# Substitutions in a minibinder against the flavodoxin domain of protoporphyrinogen IX oxidase

The starting design was a helical, 78-residue minibinder against the flavodoxin domain of menaquinone-dependent protoporphyrinogen IX oxidase. All structures and binding outcomes described here were computed, not measured.

Target: MDKVAVVYKSKYGSTERYARWIVEELNADLYEHSQADLKKLLEYSTIIYGGGLYAGGIAGVSLITRNYNILKNKKIIVFTVGLVSTDNKEVFIPVIEKNFPIKEMRDNISFFHFRGGIDYKKLGIIHKTMMAMFKIVLSKRDSNELDLENKEFLATYGKKIDFSDRNTIKPLIQLFRC

Starting design: GSEEWIEALIEPAGKFALEGIEDEEEGLEEFLEWLAENLYKLPPPEAREIVRKMLERVENHVSPELREMIRKVLKALE

Predicted starting complex, target first:
């Protein structure tokens, strides 16, 4: 029987929620990033790694990329969870290239991008301060010059927001249905 | 219309704010590196004051290595 591990790293909870939805659909084993090392991952035929998206980086993804030569004979799926709209997949190409600089990795790993949420009151001081600065900068722009994502940021600033949608995992789940 | 410094700052500031951050210091370090290379794009006192206030607010909440980077940028903003 093929064994599936879902490993996640989540600061704000959305990545964990997607990981748990995937585990439920696939009857997989679930690990938080710090509970999964290479020895554990070697027990599985399929590894699904989920990380929160930050500044073009995928949280904790070095677990996969550092060990790729040992893991590459396994089925590897990576998903990201962030606030950026997933309607245009081209926005994630630079993210994938930054985190997986070797072409063989990008060709052999399946990638998915999901929207999560954020609870402003749970943000650290550095992130809160950066969001406050970004809000000030955007507010100096004429409203007719703001793109949809920046308008959405201003409208939701300081709120608890959740764009999570379980239906978005269906394409990932389909990889396991023949 | 918008001023050039607003346009220059939107992308680097927005990248941090909109993409979520696992490690706040890594995100801030990347922004500081951009600032160090691009201060010439922020000539007005208003632009520099916005950045200065942000850096001063976080200065005492970061590692010593990152605090030193912040101090160098703050001096360059003077």
């Amino acid at each position: 029987m093929d064994k599936v591990a879902v490993v996640y790293k989540s600061k704000y909870g959305s990545t964990e929620r997607y990981a748990r939805w995937i585990v439920e659909e696939l009857n997989a084993d679930l690990y938080e990033h710090s509970q999964a090392d290479l020895k554990k991952l070697l027990e599985y035929s399929t590894i699904i790694y989920g990380g929160g998206l930050y500044a073009g980086g995928i949280a904790g993804v070095s677990l996969i990329t550092r060990n790729y030569n040992i893991l590459k004979n396994k089925k590897i799926i990576v998903f990201t969870v962030g606030l950026v709209s997933t309607d245009n997949k081209e926005v994630f190409i630079p993210v994938i290239e930054k985190n997986f600089p070797i072409k063989e990795m990008r060709d052999n790993i399946s990638f998915f991008h999901f929207r999560g949420g954020i609870d402003y009151k749970k943000l650290g001081i550095i992130h809160k301060t950066m969001m406050a600065m970004f809000k000030i900068v955007l507010s100096k722009r004429d409203s007719n010059e703001l793109d949809l994502e920046n308008k959405e940021f201003l409208a939701t600033y300081g709120k608890k927001i959740d764009f999570s949608d379980r239906n978005t995992i269906k394409p990932l789940i389909q990889l396991f249905r023949c | 219309g918008s001023e050039e410094w607003i346009e220059a700052l939107i992308e680097p500031a927005g990248k941090f704010a909109l993409e979520g951050i696992e490690d706040e210091e890594e995100g801030l370090e990347e922004f500081l590196e951009w600032l160090a290379e691009n201060l010439y794009k922020l000539p007005p006192p208003e632009a520099r004051e916005i950045v200065r206030k942000m850096l001063e607010r976080v200065e005492n909440h970061v590692s010593p290595e990152l605090r030193e980077m912040i101090r160098k940028v703050l001096k360059a903003l003077e």

The binder's three helices lay against the target's helical stretch from Ile125 to Lys140, covering hydrophobic residues such as Ile126, Met130 and Phe134. The loop after the binder's first helix reached the target's Leu53, Tyr54 and Gly56, and salt bridges lined the edges. Each mutant was made from, and compared with, the best design so far, called the reference.

## K15R, A17I and E24D

This mutant showed a large decrease in predicted affinity. It could not be placed reliably on the target, so its contacts were unknown. The binder's Glu24 had paired with the target's Lys11 and hydrogen-bonded to the backbone of Ile126 and His127. A shorter aspartate may not have reached them, although either accompanying substitution could have been responsible.

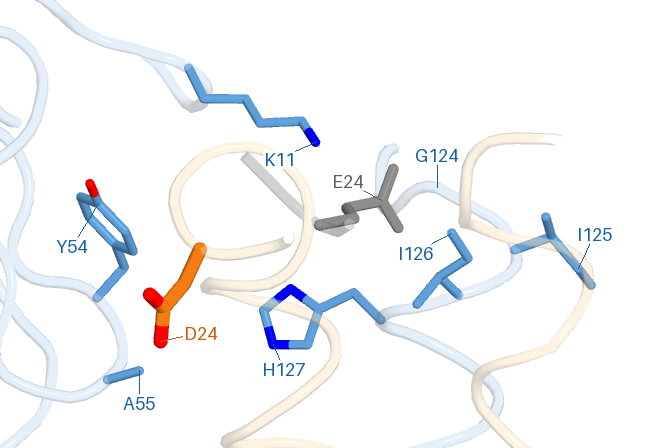
E24D near the target's Lys11, Ile126 and His127, with the mutant laid onto the earlier pose (old side chain gray, new orange, target blue). Here and below, any dashes link polar atoms that lie close in one sampled model; the description keeps to bonds found in a majority of the models.

## E19S, G20N and I21P

Predicted affinity increased with these loop substitutions, and the mutant became the reference. The binder's Glu19 had hydrogen-bonded to the target's Gly56 backbone; Ser19 bonded to that of Ala55 and touched Tyr54. Asn20 kept glycine's backbone bond to the target's Leu53 and added contact with Gly52. Pro21 rested against the target's Ile118, Leu123 and His127, whereas isoleucine had met Tyr54.

Nearby, the binder's Leu18 traded the target's Phe134 and Phe153 for Leu83 and Val84. Proline may have stiffened the loop in a favorable shape, but the gain belonged to the set.

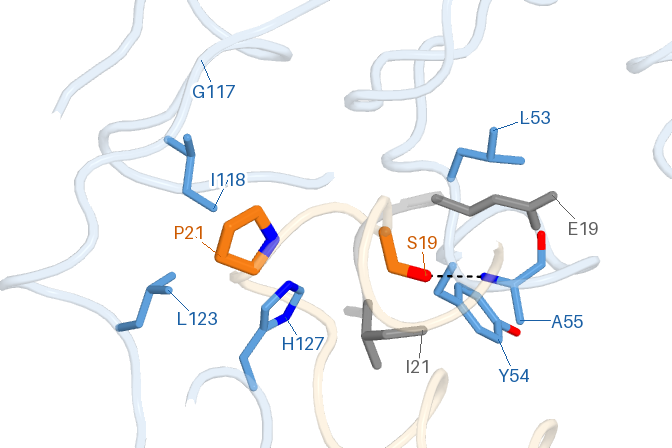
E19S and I21P with the target's Tyr54, Ala55, Ile118, Leu123 and His127.

## V62A

V62A left predicted affinity essentially unchanged and was not kept. The binder's Val62 had touched the target's Ile126, which alanine only grazed, suggesting that this peripheral contact contributed little.

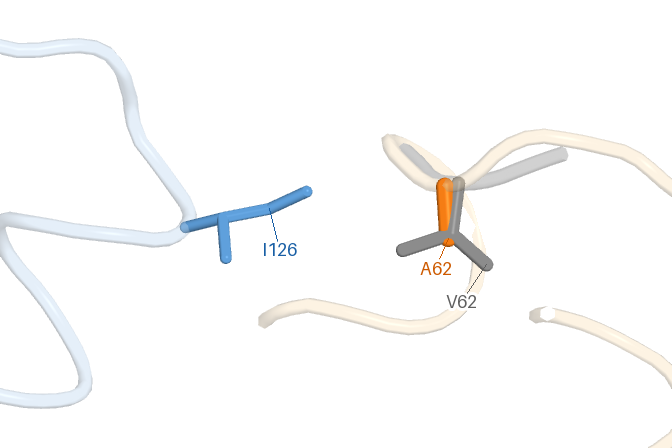
V62A beside the target's Ile126.

## S19A

Predicted affinity decreased with S19A. Without its hydroxyl, binder residue 19 lost the hydrogen bond to the target's Ala55 and most of its contact with Tyr54. The binder's Leu18 also slipped from the target's Leu83 and Val84 back to Phe153. Serine therefore seemed to position its neighbor as well as itself.

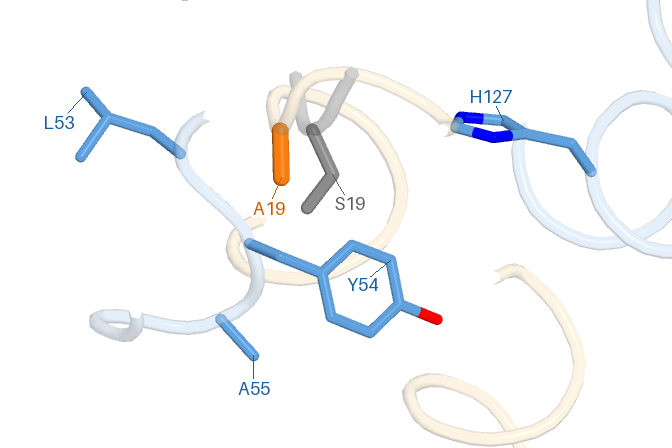
S19A near the target's Tyr54, Ala55 and His127.

## A17V and G27A

This pair increased predicted affinity and was carried forward. At the end of the binder's first helix, Ala17 had touched the target's Met131 and Phe134. Valine also reached Met130 and Phe153, probably filling the hydrophobic patch better, and kept the backbone bond to His127. In the second helix, Ala27 scarcely met the target's Tyr54 and Ala55, just as glycine had, so any benefit there probably lay within the binder.

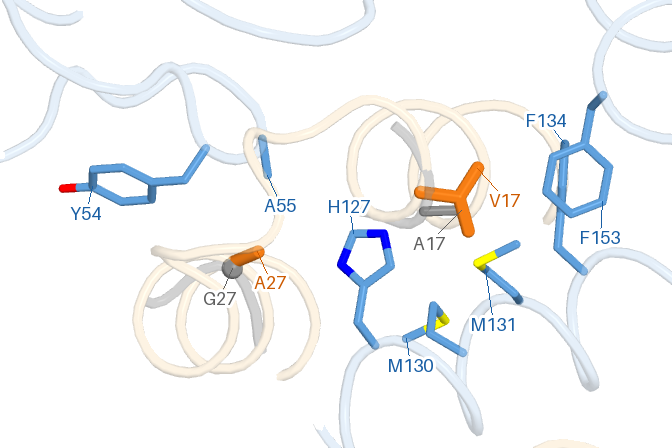
A17V and G27A with the target's Tyr54, Ala55, Met130, Met131, Phe134 and Phe153.

## L18Y

With L18Y, predicted affinity increased, giving a new reference. The binder's Leu18 had contacted the target's Leu83, Val84 and Glu149. Tyrosine kept these, reached Phe134 and Phe153, and added hydrogen bonds to Asn150 and the backbones of Val84 and Glu149. An aromatic ring with a polar tip appeared well suited to a hydrophobic site bordered by hydrogen-bonding groups.

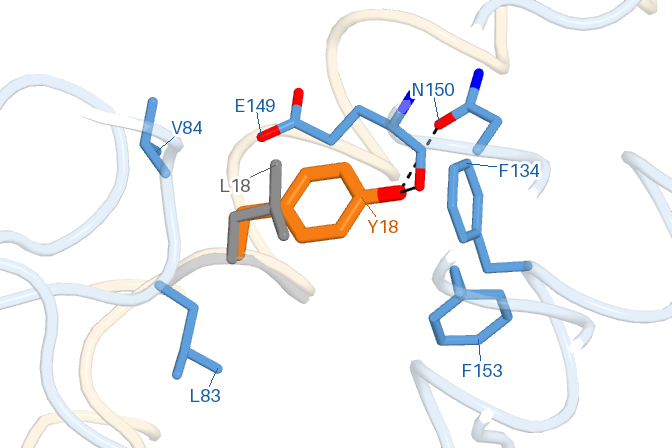
L18Y among the target's Leu83, Val84, Phe134, Glu149, Asn150 and Phe153.

## V17L, E30F and V62L

Together these caused a steep decrease in predicted affinity. No dependable pose emerged. Phenylalanine could not preserve the salt bridge from the binder's Glu30 to the target's Lys98, and leucine may have crowded the space around Val17, but no individual cause could be established.

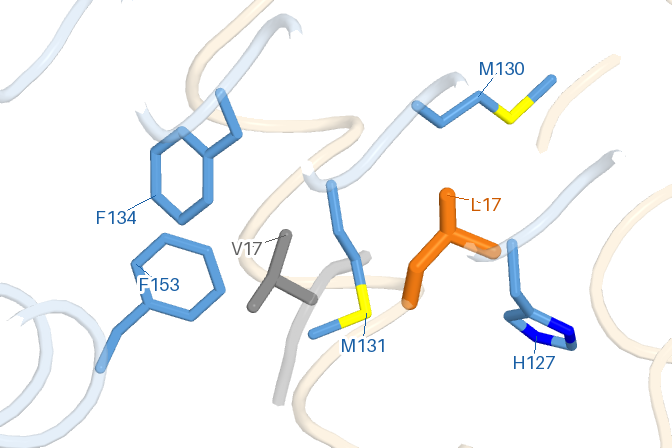
V17L near the target's Met130, Met131, Phe134 and Phe153.

## E22D and E24R

Predicted affinity decreased sharply for this mutant. In the reference, the binder's Glu22 hydrogen-bonded to the target's Ser10 and the backbone of Lys11 and Gly13; the shorter Asp22 held no stable contact. Glu24 had bonded to the target's His127 backbone, whereas Arg24 only brushed Ile126 and His127. Backbone NH groups at a helix start commonly favor a carboxylate, which might explain a poor fit for arginine.

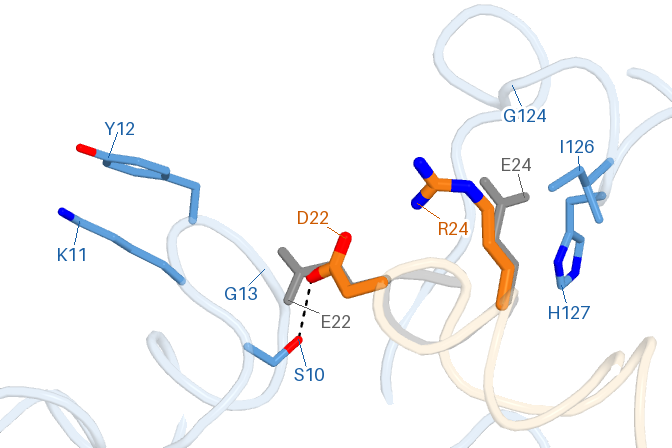
E22D and E24R with the target's Ser10, Lys11, Gly13, Ile126 and His127.

## A27G

Restoring glycine at binder position 27 greatly decreased predicted affinity. The contacts did not explain this, since both residues merely grazed the target's Tyr54. Alanine favors helices much more than glycine does, so it may have steadied the binder's second helix.

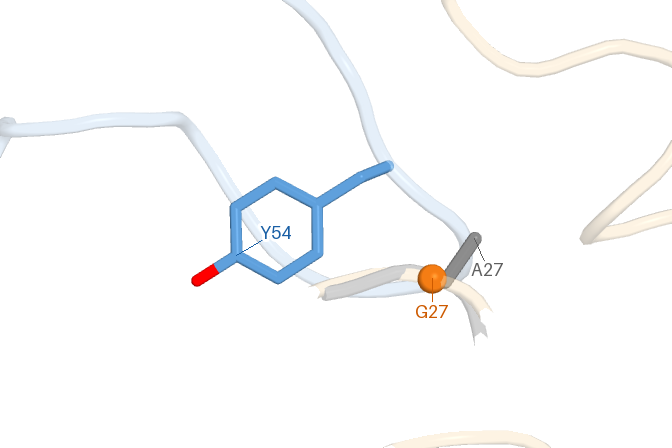
A27G beside the target's Tyr54.

## F16L, S19L and E22D

A large decrease in predicted affinity followed these substitutions. The binder's Phe16 had spanned the target's Ile126, His127 and Met130, but leucine reached only Met130. Leu19 lost the hydrogen bond to the target's Ala55, and Asp22 touched Lys11 without glutamate's hydrogen bonds. Any of these losses could have mattered.

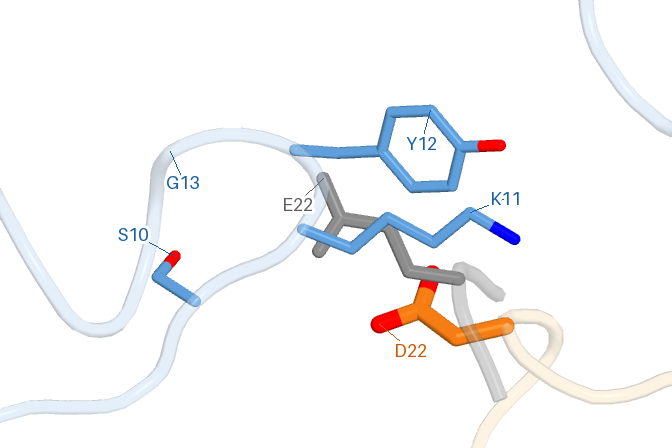
E22D beside the target's Ser10, Lys11 and Gly13.

## F16S, E24M and E30Q

This combination decreased predicted affinity substantially. Its position on the target was uncertain. The substitutions removed an aromatic ring and the carboxylates that had engaged the target's His127 backbone and Lys98, and their effects could not be separated.

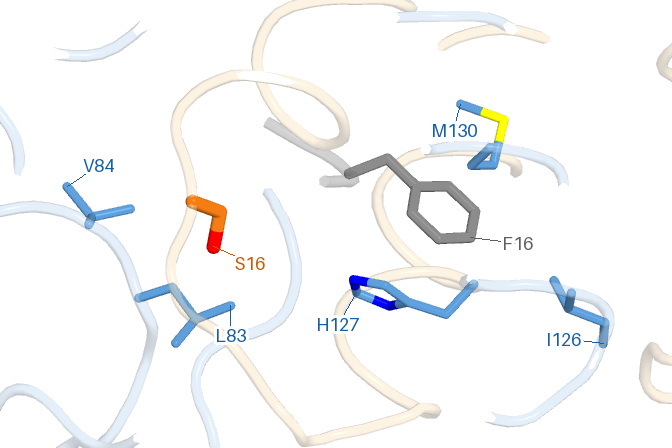
F16S near the target's Ile126, His127 and Met130, with the mutant laid onto the earlier pose.

## F16N

On its own, F16N produced a large decrease in predicted affinity. The binder's Asn16 still met the target's Met130 but no longer Ile126 or His127. A small polar side chain evidently could not cover this largely hydrophobic surface as the phenyl ring had.

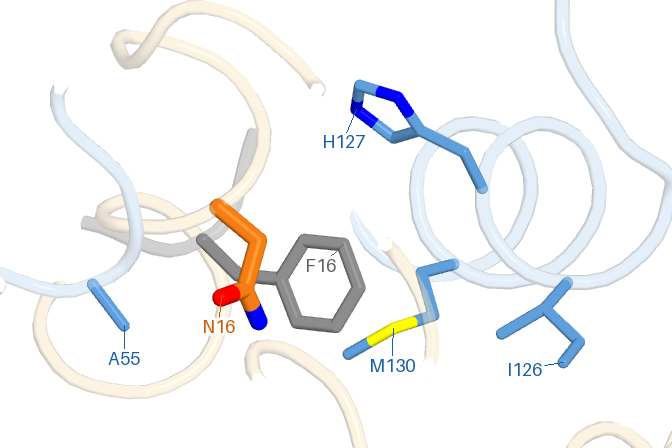
F16N with the target's Ile126, His127 and Met130.

## K15F, S19V and F31V

Predicted affinity decreased markedly here. Binder residue 15 moved from the target's Ala55 to Tyr54, Val19 gave up serine's bond to Ala55, and Val31 kept Met130 but lost Met133. The binder's Val17 also lost the target's Met130 and Met131. New contacts, including some with the target's His127, apparently did not compensate for the disturbed hydrophobic packing.

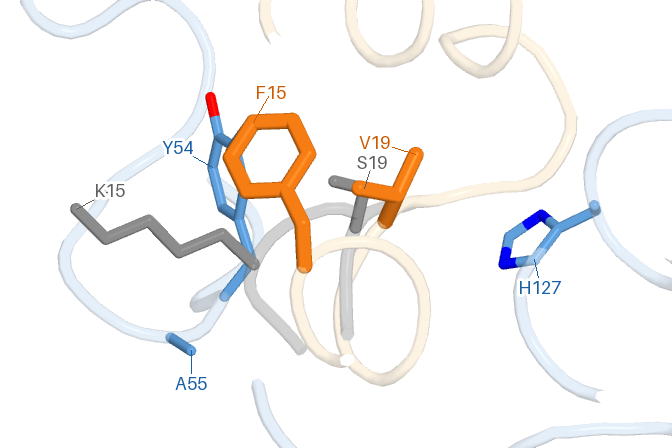
S19V and K15F near the target's Tyr54, Ala55 and His127, with the old binder laid onto the new pose.

## E26D

Shortening the binder's Glu26 to aspartate decreased predicted affinity. Both side chains lay against the target's Tyr54, so the contacts offered no clear reason. Aspartate's lower helix propensity was one possibility.

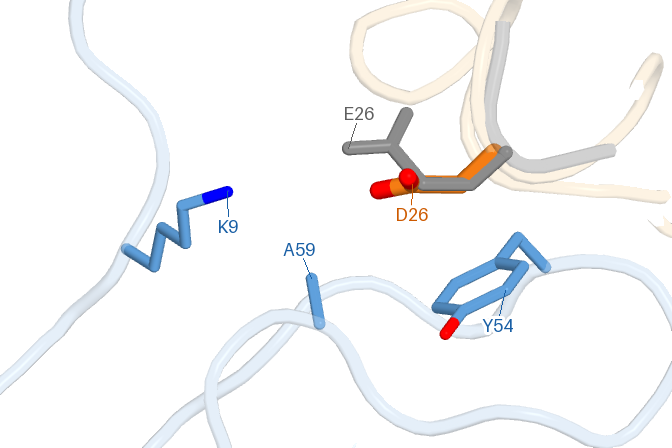
E26D near the target's Lys9, Tyr54 and Ala59.

## V17Y and A27L

The mutant carrying both had a strongly decreased predicted affinity. The binder's Tyr17 reached the target's Leu83 but lost Met130 and the backbone bond to His127, while Tyr18 lost Leu83 and Phe134. This suggested that the new ring displaced its neighbor. The binder's Leu27 made fuller contact with the target's Tyr54 and Ala55, but its own effect was unknown.

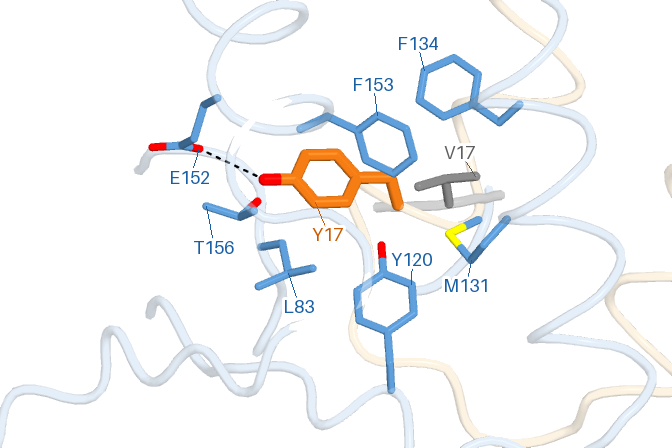
V17Y among the target's Leu83, Met131, Phe134 and Phe153.

## E7A, F31L and V62R

These substitutions brought a major decrease in predicted affinity. No trustworthy pose was found. The binder's Glu7 had formed a salt bridge with the target's Arg141, Phe31 had covered Met130 and Met133, and Val62 had touched Ile126. Lost charge pairing or poorer packing could each have contributed.

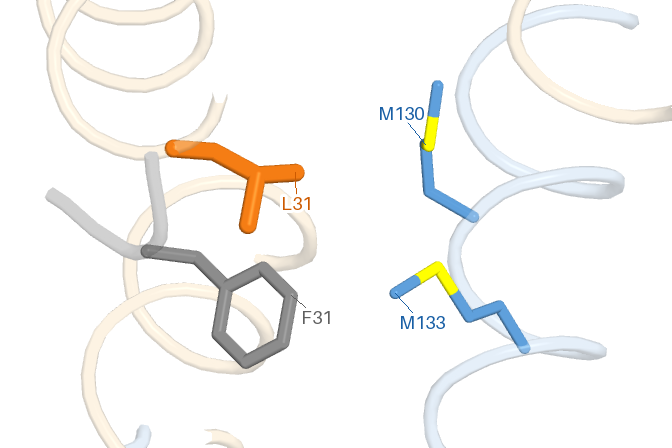
F31L beside the target's Met130 and Met133.

## Y18K and S19K

Predicted affinity decreased heavily with these lysines. The binder's Lys18 formed a salt bridge with the target's Glu149 but abandoned tyrosine's hydrophobic contacts and hydrogen bonds. Lys19 lost the bond to the target's Ala55, and Asn20 its bond to Leu53. The new charge pair seemed a poor exchange for that network.

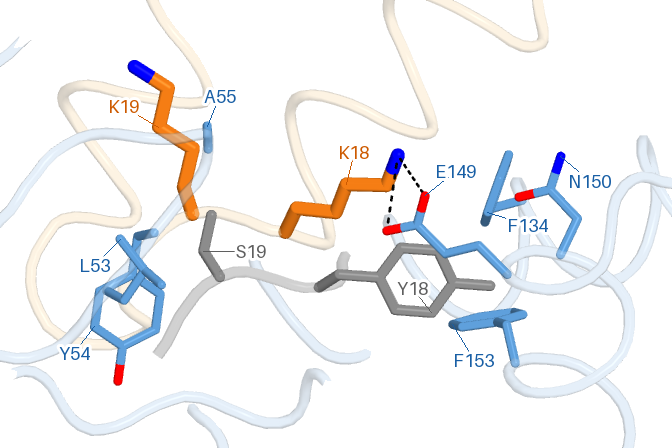
Y18K and S19K with the target's Tyr54, Ala55, Phe134, Glu149, Asn150 and Phe153.

## The final design

The best design carried A17V, L18Y, E19S, G20N, I21P and G27A. Its predicted affinity was far higher than that of the starting design, and its interface was modelled with confidence.

Final design: GSEEWIEALIEPAGKFVYSNPEDEEEALEEFLEWLAENLYKLPPPEAREIVRKMLERVENHVSPELREMIRKVLKALE

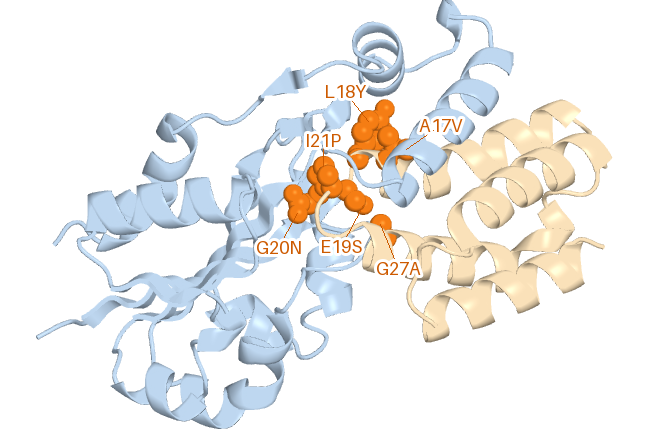
The final complex, with the target pale blue, the binder pale orange and side chains that differ from the start as orange spheres.

## What this target wants from a binder

The predictions favored an interface centered on binder positions 16 to 22. Single substitutions supported phenylalanine at 16, over the target's Ile126, His127 and Met130; tyrosine at 18, between Leu83, Phe153 and Asn150; and serine at 19, bonding to Ala55. They also favored alanine over glycine at 27 and glutamate over aspartate at 26, while 62 tolerated alanine.

Evidence from combined substitutions was less direct. It favored a compact hydrophobic valine at binder position 17, the Asn20 and Pro21 loop, glutamates at 22, 24 and 30, and phenylalanine at 31.

The predictions argued against a small polar residue at 16, losing the hydroxyl at 19, and glycine at 27. More tentatively, they disfavored residues larger than valine at 17, lysine at 18, and shortened or reversed charges at 22 and 24.